User: The target is phosphomethylpyrimidine kinase, possibly just one domain of it: MTKKNSPRESMYRGIAMTVAGSDSGGGAGIQADLKTFAALGIFGTSAITALTAQNSRGVHHVETASPESVRRQMEAVLSDFPVGAAKTGMLAESAIIETGFWLKRRRKQ

The starting nanobody, numbered sequentially along its chain: QVQLQESGGGLVQPGGSLRLSCAASGSTSSIYSMGWYRQPPGKQREWVATIFKNGITLYADSVKGRFAISRDNAKNTVYLQMNDLKPEDTAVYYCNAKRGNGESWGQGTQVTVSS

Co-folded model of the target and the binder:
């Protein structure tokens, strides 16, 4: 992690977490959400609910993460990062809209 | 500091239901999750269910579909609705709250499922 405040508050509009499956093809799941967060200037974090062997033609294999694994991933993120928004599934575009509820992390100086 | 007070335990027959409550007090604004753990007789404490501040709920496989965790933010209270109870659900149930700088535990409430 970077210094004591990871990530730097002045570089990002906020911090969001996506709780979704991993798409090996990059077009959905946490991959799409993280790309959307980056394009919006949001520092993205994730908790993976499933590993998918997926491309543009479909989902060819799925390995689901245990509920305890998902819990531990979320706890690792939330214990360290002041996450302003978190949503599941196809919530990439709504993560910023929902951050009003979680935009308590302000720049501190 | 966060203090946790559980209630709602008791003796119930198999197939029955109970609702556990956990009231949180103190510095509760820093809590990012609350949850339930249980310790069956002679076994290690095990995770049961968690509700995160954003509303996401997660359940251990052994209770999924039978237990439901919920929260009343106005009362700073988390509930565990336990349905279709089985003898293997017999345990002391502990409430847990997690913060960035640590966690707090309740003292536990006994649930006994027996005919």
């Amino acid at each position: 992690m970077t210094k004591k405040n990871s990530p730097r508050e002045s570089m990002y509009r906020g911090i969001a977490m996506t709780v979704a499956g991993s798409d090996s093809g990059g077009g959905a799941g946490i991959q799409a959400d993280l790309k959307t967060f980056a394009a919006l200037g949001i520092f993205g974090t994730s908790a993976i609910t499933a590993l998918t062997a997926q491309n543009s033609r479909g989902v060819h294999h799925v390995e689901t993460a245990s509920p305890e694994s998902v819990r531990r991933q979320m706890e690792a993120v939330l214990s360290d990062f002041p996450v302003g928004a978190a949503k599941t599934g196809m919530l990439a575009e709504s993560a910023i809209i929902e951050t009003g509820f979680w935009l308590k992390r302000r720049r501190k100086q | 500091q966060v203090q946790l007070q559980e209630s709602g335990g008791g003796l119930v027959q198999p197939g029955g239901s109970l609702r556990l409550s956990c009231a949180a007090s103190g510095s509760t604004s820093s809590i990012y999750s609350m949850g339930w753990y249980r310790q069956p007789p002679g076994k290690q404490r095990e995770w049961v269910a968690t509700i995160f501040k954003n509303g996401i709920t997660l359940y251990a496989d052994s209770v999924k579909g039978r237990f439901a965790i919920s929260r009343d933010n106005a009362k700073n209270t988390v509930y565990l609705q336990m349905n279709d109870l089985k003898p293997e659900d017999t345990a002391v149930y502990y409430c847990n709250a997690k913060r960035g700088n640590g966690e707090s535990w309740g003292q536990g409430t006994q649930v006994t499922v027996s005919s």

Every structure and binding outcome here comes from computation rather than measurement.

In the first round, the binder has phenylalanine in place of Asn54. True or false: it binds less tightly than the starting design.

Advisor: False; it is predicted to bind more tightly, and becomes the template. In CDR2, Asn54 touches only target Ala86, whereas the ring lies along Val83, Gly84, Ala85 and Ala86, where a loop enters a strand. The pose shifts, and binder Lys53 gains a hydrogen bond to the backbone of target Val83. A broad ring probably suits these small, nonpolar residues.

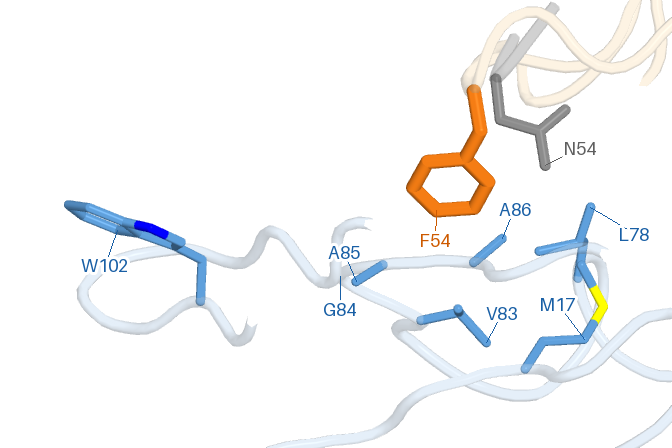
Phenylalanine (orange) in place of Asn54 (gray), with target residues in blue, including Val83 through Ala86. Each close-up shows one of several predicted models, with close polar atoms joined by dashes; the discussion ignores those that don't recur across predictions.

User: Is tryptophan in place of Phe52 expected to increase affinity?

Advisor: No; a decrease is expected. Both rings at this CDR2 position rest on Arg71, Met74, Glu75 and Leu78 of the target's helix. The contacts don't explain the loss, though the larger ring may fit less comfortably.

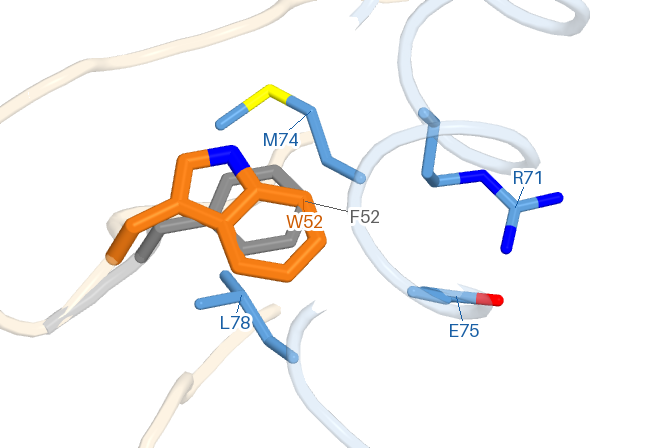
Tryptophan in place of Phe52, with target Arg71, Met74, Glu75 and Leu78.

User: Does phenylalanine in place of Leu58 keep, gain or lose binding?

Advisor: It is likely to lose a great deal. Leu58, in CDR2, sits against target Val70 and Arg71, and the variant has no reliable pose. A rigid ring may be too bulky there.

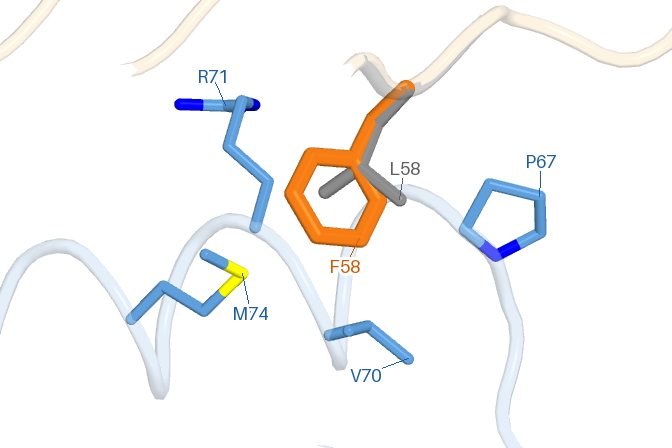
Phenylalanine in place of Leu58, overlaid on the template's pose near target Val70 and Arg71.

User: Should I prioritize alanine in place of Phe54?

Advisor: No; predicted binding falls sharply, and the complex cannot be modelled with confidence. A methyl group presumably covers too little of target Val83 through Ala86, where the ring lies.

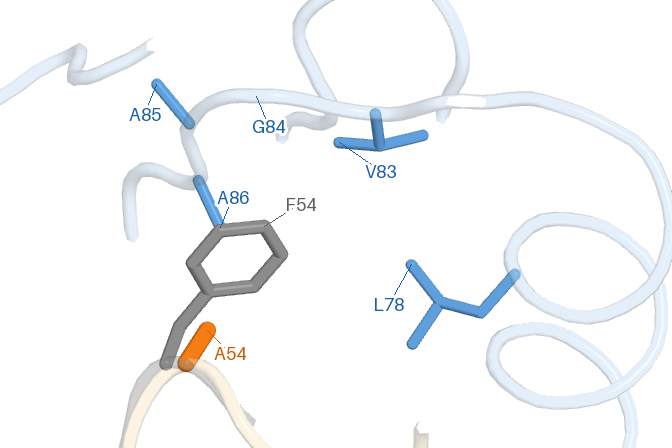
Alanine in place of Phe54, overlaid on the template's pose beside target Val83 through Ala86.

User: I'm tempted to drop leucine in place of Phe52. Would I miss a better binder?

Advisor: No, drop it; computed binding declines steeply. Leucine keeps target Met74 and Leu78 but loses Arg71 and Glu75. Binder Thr50 settles against Arg71 as the pose shifts, without making up the loss. The flat ring seems to matter for reaching the stems of those charged side chains.

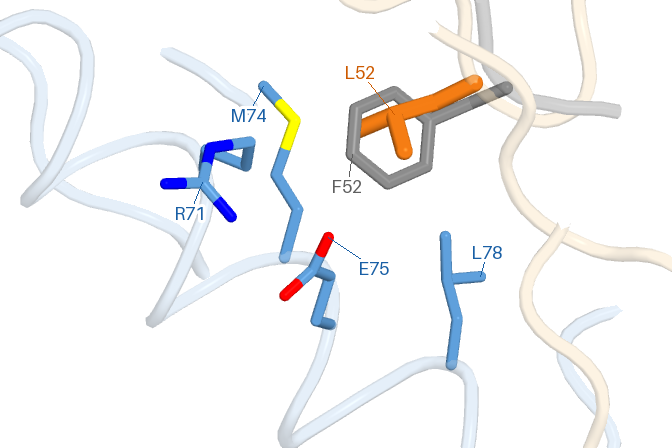
Leucine in place of Phe52, with target Arg71, Met74, Glu75 and Leu78.

User: True or false: with glutamate in place of Gly100, binding is weaker than the template's.

Advisor: False; predicted binding is roughly equal. This CDR3 position only grazes target Ser79 with either residue, so the acid appears to find no useful partner. The template keeps glycine.

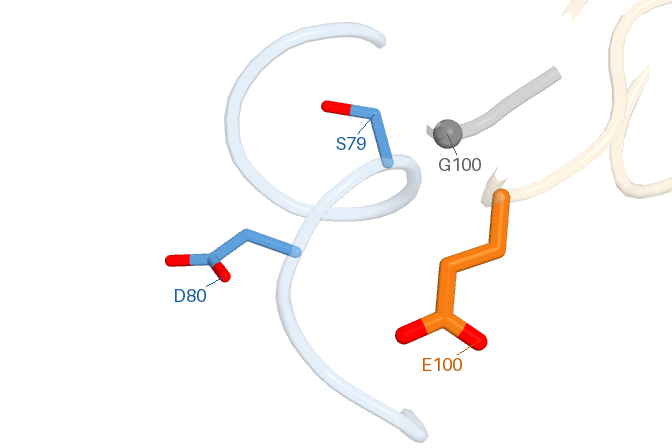
Glutamate in place of Gly100, near target Ser79 and Asp80.

User: Is arginine in place of Tyr32 expected to raise affinity?

Advisor: No; a large decrease is expected. Tyr32, in CDR1, lies against target Glu75, Leu78 and Ser79, while the variant finds no dependable pose. Arginine could in principle pair with Glu75, but the ring's packing on this helix probably matters more.

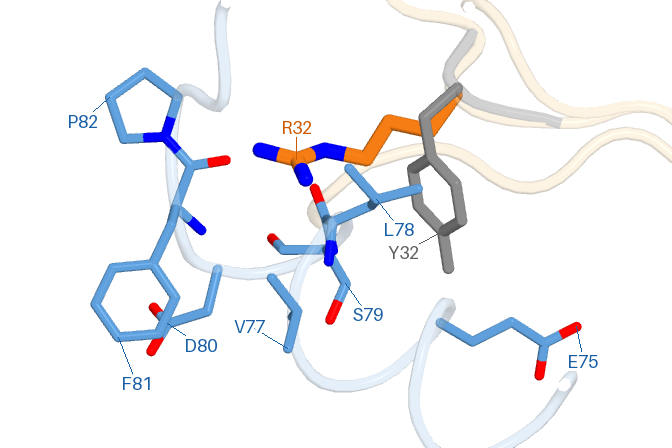
Arginine in place of Tyr32, overlaid on the template's pose near target Glu75, Leu78 and Ser79.

User: Would arginine in place of Phe54 keep, gain or lose binding?

Advisor: It is likely to lose heavily, and its placement on the target is uncertain. Arginine is long, but its charge seems a poor match for the nonpolar stretch from target Val83 to Ala86 that the ring covers.

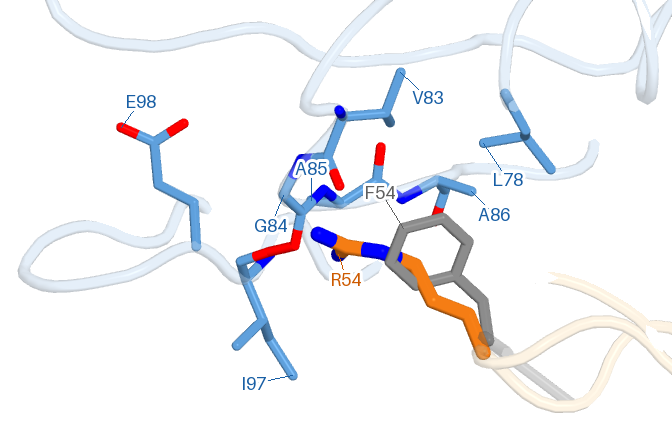
Arginine in place of Phe54, overlaid on the template's pose beside target Val83 through Ala86.

User: Does leucine in place of Ile56 deserve priority?

Advisor: Not particularly; predicted binding is about the same. Ile56, in CDR2, touches target Met74 and Thr88, and leucine retains only Met74 in a shifted pose. The Thr88 contact therefore looks dispensable, although isoleucine stays in the template.

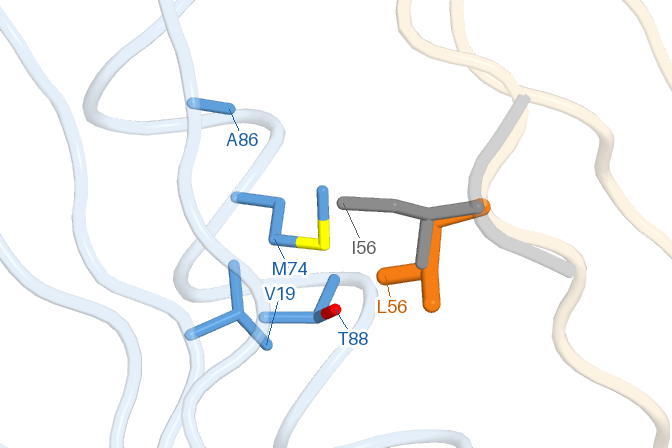
Leucine in place of Ile56, near target Met74 and Thr88.

User: If I leave out valine in place of Phe52, do I miss a better binder?

Advisor: No, leave it out; modelled binding drops greatly, and no trustworthy pose emerges. Valine is probably too short to span target Arg71, Met74, Glu75 and Leu78 as the ring does.

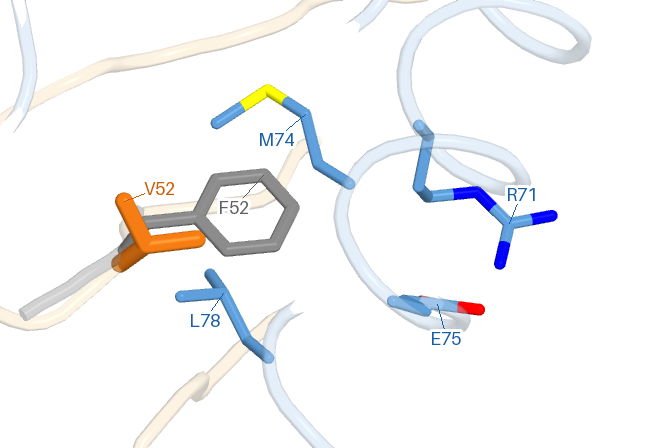
Valine in place of Phe52, overlaid on the template's pose at target Arg71, Met74, Glu75 and Leu78.

User: True or false: asparagine in place of Tyr32 weakens binding relative to the template.

Advisor: True, it is predicted to bind far less tightly. The binder adopts a different pose, with Asn32 touching target Ala86 and hydrogen bonding to its backbone, instead of meeting Glu75, Leu78 and Ser79. The new bond comes with a poorer design, which suggests that tyrosine helps hold the binder on the helix.

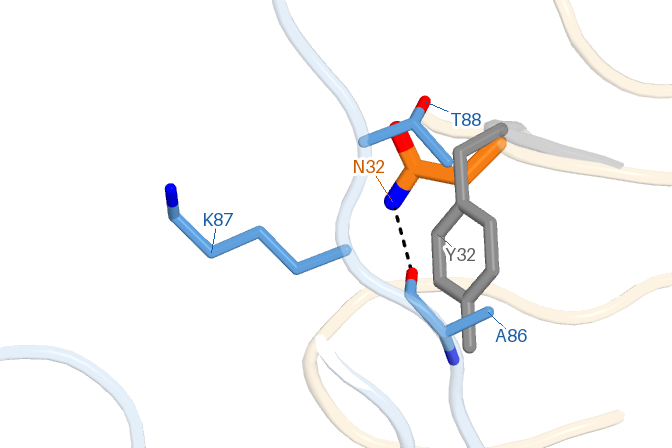
Asparagine in place of Tyr32 near target Ala86, Lys87 and Thr88, with the template overlaid on the new pose.

User: Is an affinity gain expected from glutamine in place of Phe54?

Advisor: No; a large loss is expected, with no convincing pose. A flexible, polar amide seems unable to stand in for the ring's nonpolar face against target Val83 through Ala86.

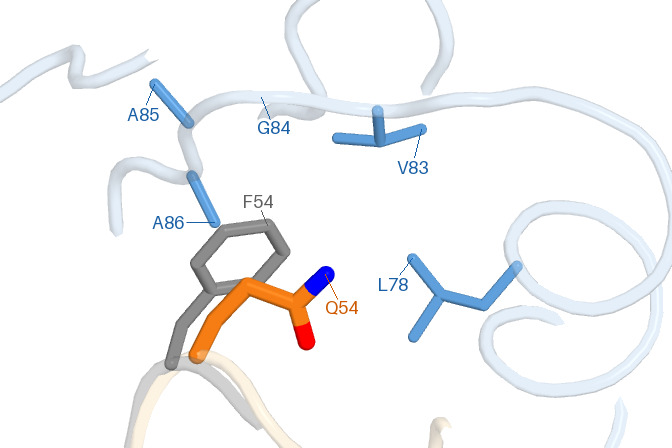
Glutamine in place of Phe54, overlaid on the template's pose beside target Val83 through Ala86.

User: Is valine in place of Phe54 likely to keep, gain or lose binding?

Advisor: Likely to lose it, though less severely than alanine, arginine or glutamine. In a shifted pose, valine touches target Leu78 and Ala86 but not Val83, Gly84 or Ala85. Binder Ile56 picks up target Val19, while binder Lys53 loses its hydrogen bond to Val83. Moderate nonpolar bulk appears to do part of the ring's job.

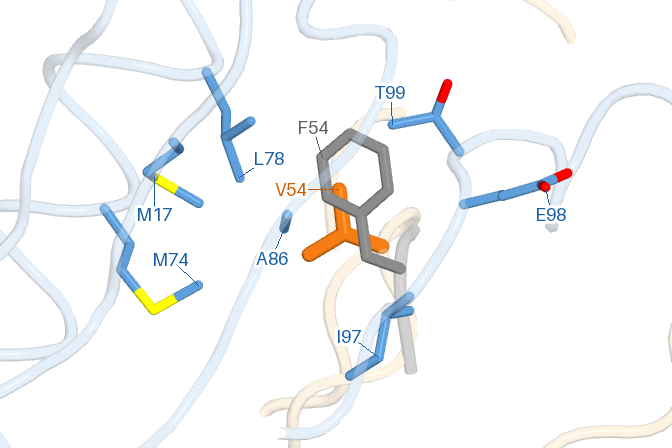
Valine in place of Phe54 near target Leu78 and Ala86, with the template overlaid on the new pose.

User: Should I prioritize histidine in place of Gly100?

Advisor: There is no particular reason to; computed binding is essentially unchanged, so the template stands. Where glycine brushes target Ser79, histidine rests on Ser79 and Asp80 and hydrogen bonds to the Ser79 backbone as the pose shifts. Why these additions bring no gain is unclear.

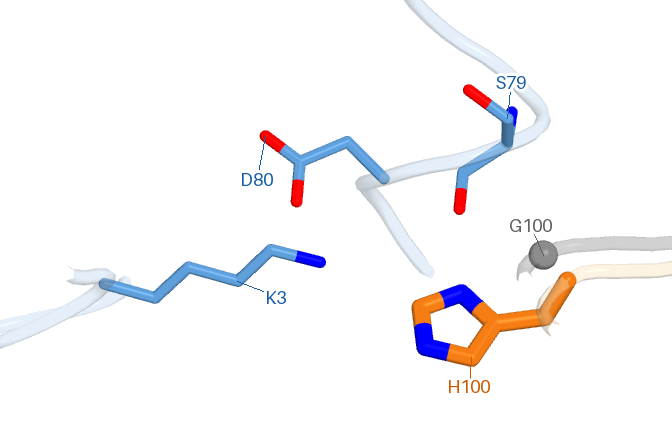
Histidine in place of Gly100, near target Ser79 and Asp80.

User: I'm inclined to skip tyrosine in place of Thr50. Would that cost me a better binder?

Advisor: No, skip it; predicted binding declines sharply. Thr50, in CDR2, hardly reaches target Arg71. Tyrosine does press against it, but the pose shifts and the binder's framework Trp47 loses target Glu68. The extra bulk may push neighboring contacts out of place.

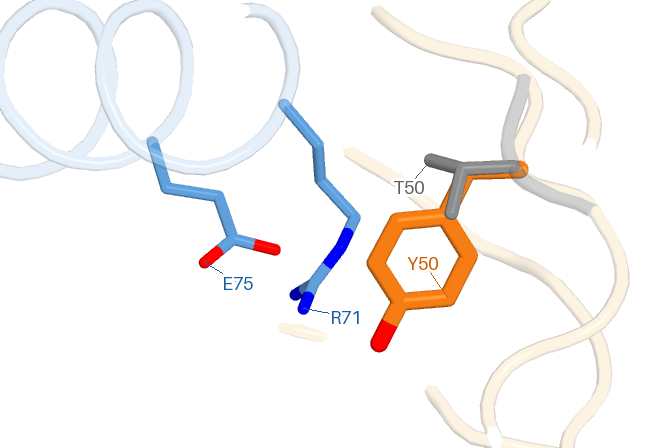
Tyrosine in place of Thr50 near target Arg71 and Glu75, with the template overlaid on the new pose.

User: True or false: the variant with alanine in place of Thr50 binds less tightly than the template.

Advisor: False; the two are predicted to bind about equally. Alanine gives up threonine's faint touch on target Arg71 and makes no lasting contact, while a shift in pose brings binder Lys53 against target Leu78. Threonine seems to contribute little directly, but remains in the template.

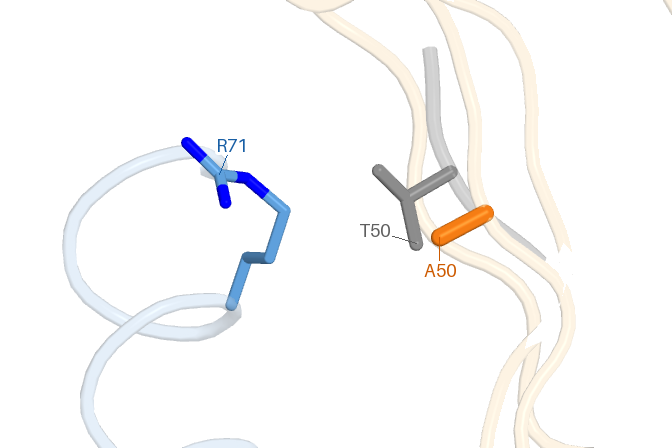
Alanine in place of Thr50, near target Arg71.

User: Is methionine in place of Phe52 expected to improve affinity?

Advisor: No; a steep decrease is expected, and the pose is unresolved. Methionine is nonpolar and fairly long, but probably lacks the rigid, flat surface that phenylalanine lays across target Arg71, Met74, Glu75 and Leu78.

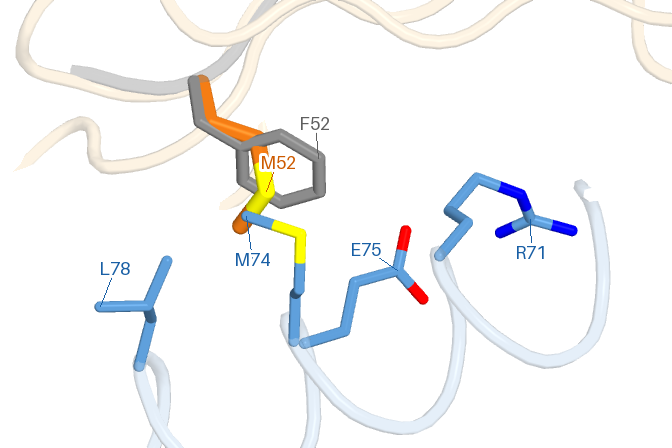
Methionine in place of Phe52, overlaid on the template's pose at target Arg71, Met74, Glu75 and Leu78.

User: Does arginine in place of Gly100 keep, gain or lose binding?

Advisor: It is likely to gain binding, and becomes the template. Glycine only skims target Ser79, whereas arginine, with a shift in pose, packs against Ser79 and Pro82 in the loop beyond the helix. Neither glutamate nor histidine contacts Pro82, so that reach may explain the gain. No salt bridge is predicted for the arginine.

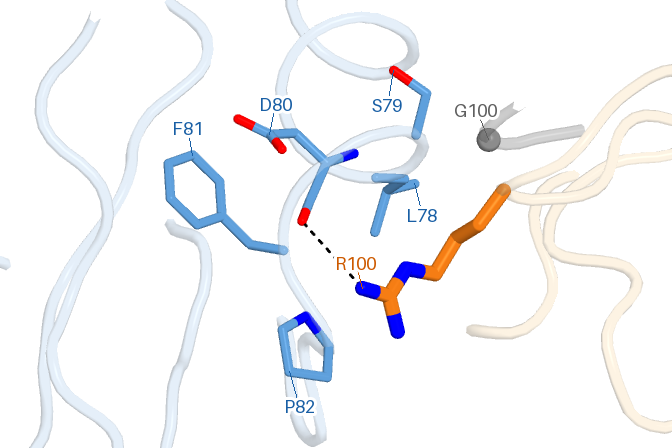
Arginine in place of Gly100, with target Leu78 through Pro82.

User: Which design comes out best overall, and what does this target want from a binder?

Advisor: The best carries phenylalanine in place of Asn54 and arginine in place of Gly100. It is predicted to bind far better than the starting design, with moderate confidence in the modelled interface.

Its sequence is: QVQLQESGGGLVQPGGSLRLSCAASGSTSSIYSMGWYRQPPGKQREWVATIFKFGITLYADSVKGRFAISRDNAKNTVYLQMNDLKPEDTAVYYCNAKRRNGESWGQGTQVTVSS

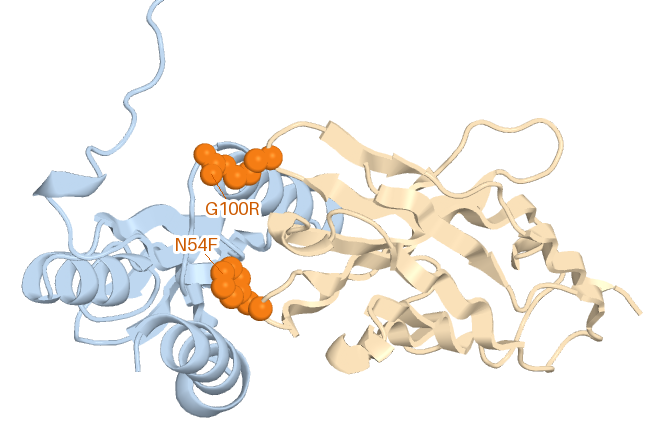
The whole final complex, with the target pale blue, the binder pale orange and the changed side chains as orange spheres.

The predictions favor aromatic rings on the target's helix and the stretch that follows it. Binder position 52 prefers phenylalanine across target Arg71, Met74, Glu75 and Leu78, over both tryptophan and the aliphatic residues tried. Position 32 prefers tyrosine against Glu75, Leu78 and Ser79, and position 54 phenylalanine along Val83 through Ala86. At position 100, arginine reaching Pro82 is favored.

Binder Leu58 is best kept against target Val70 and Arg71, while position 56 accepts isoleucine or leucine beside Met74, and position 50 accepts small residues. The binder's Tyr37 hydrogen bonds to target Arg71, Trp47 and Asp61 meet the helix near Pro67, and Lys98 touches Glu75, but their preferences are untested.

The predictions argue against bulky rings at binder positions 50 and 58, and against trading the rings at 32, 52 or 54 for smaller, more flexible or charged side chains.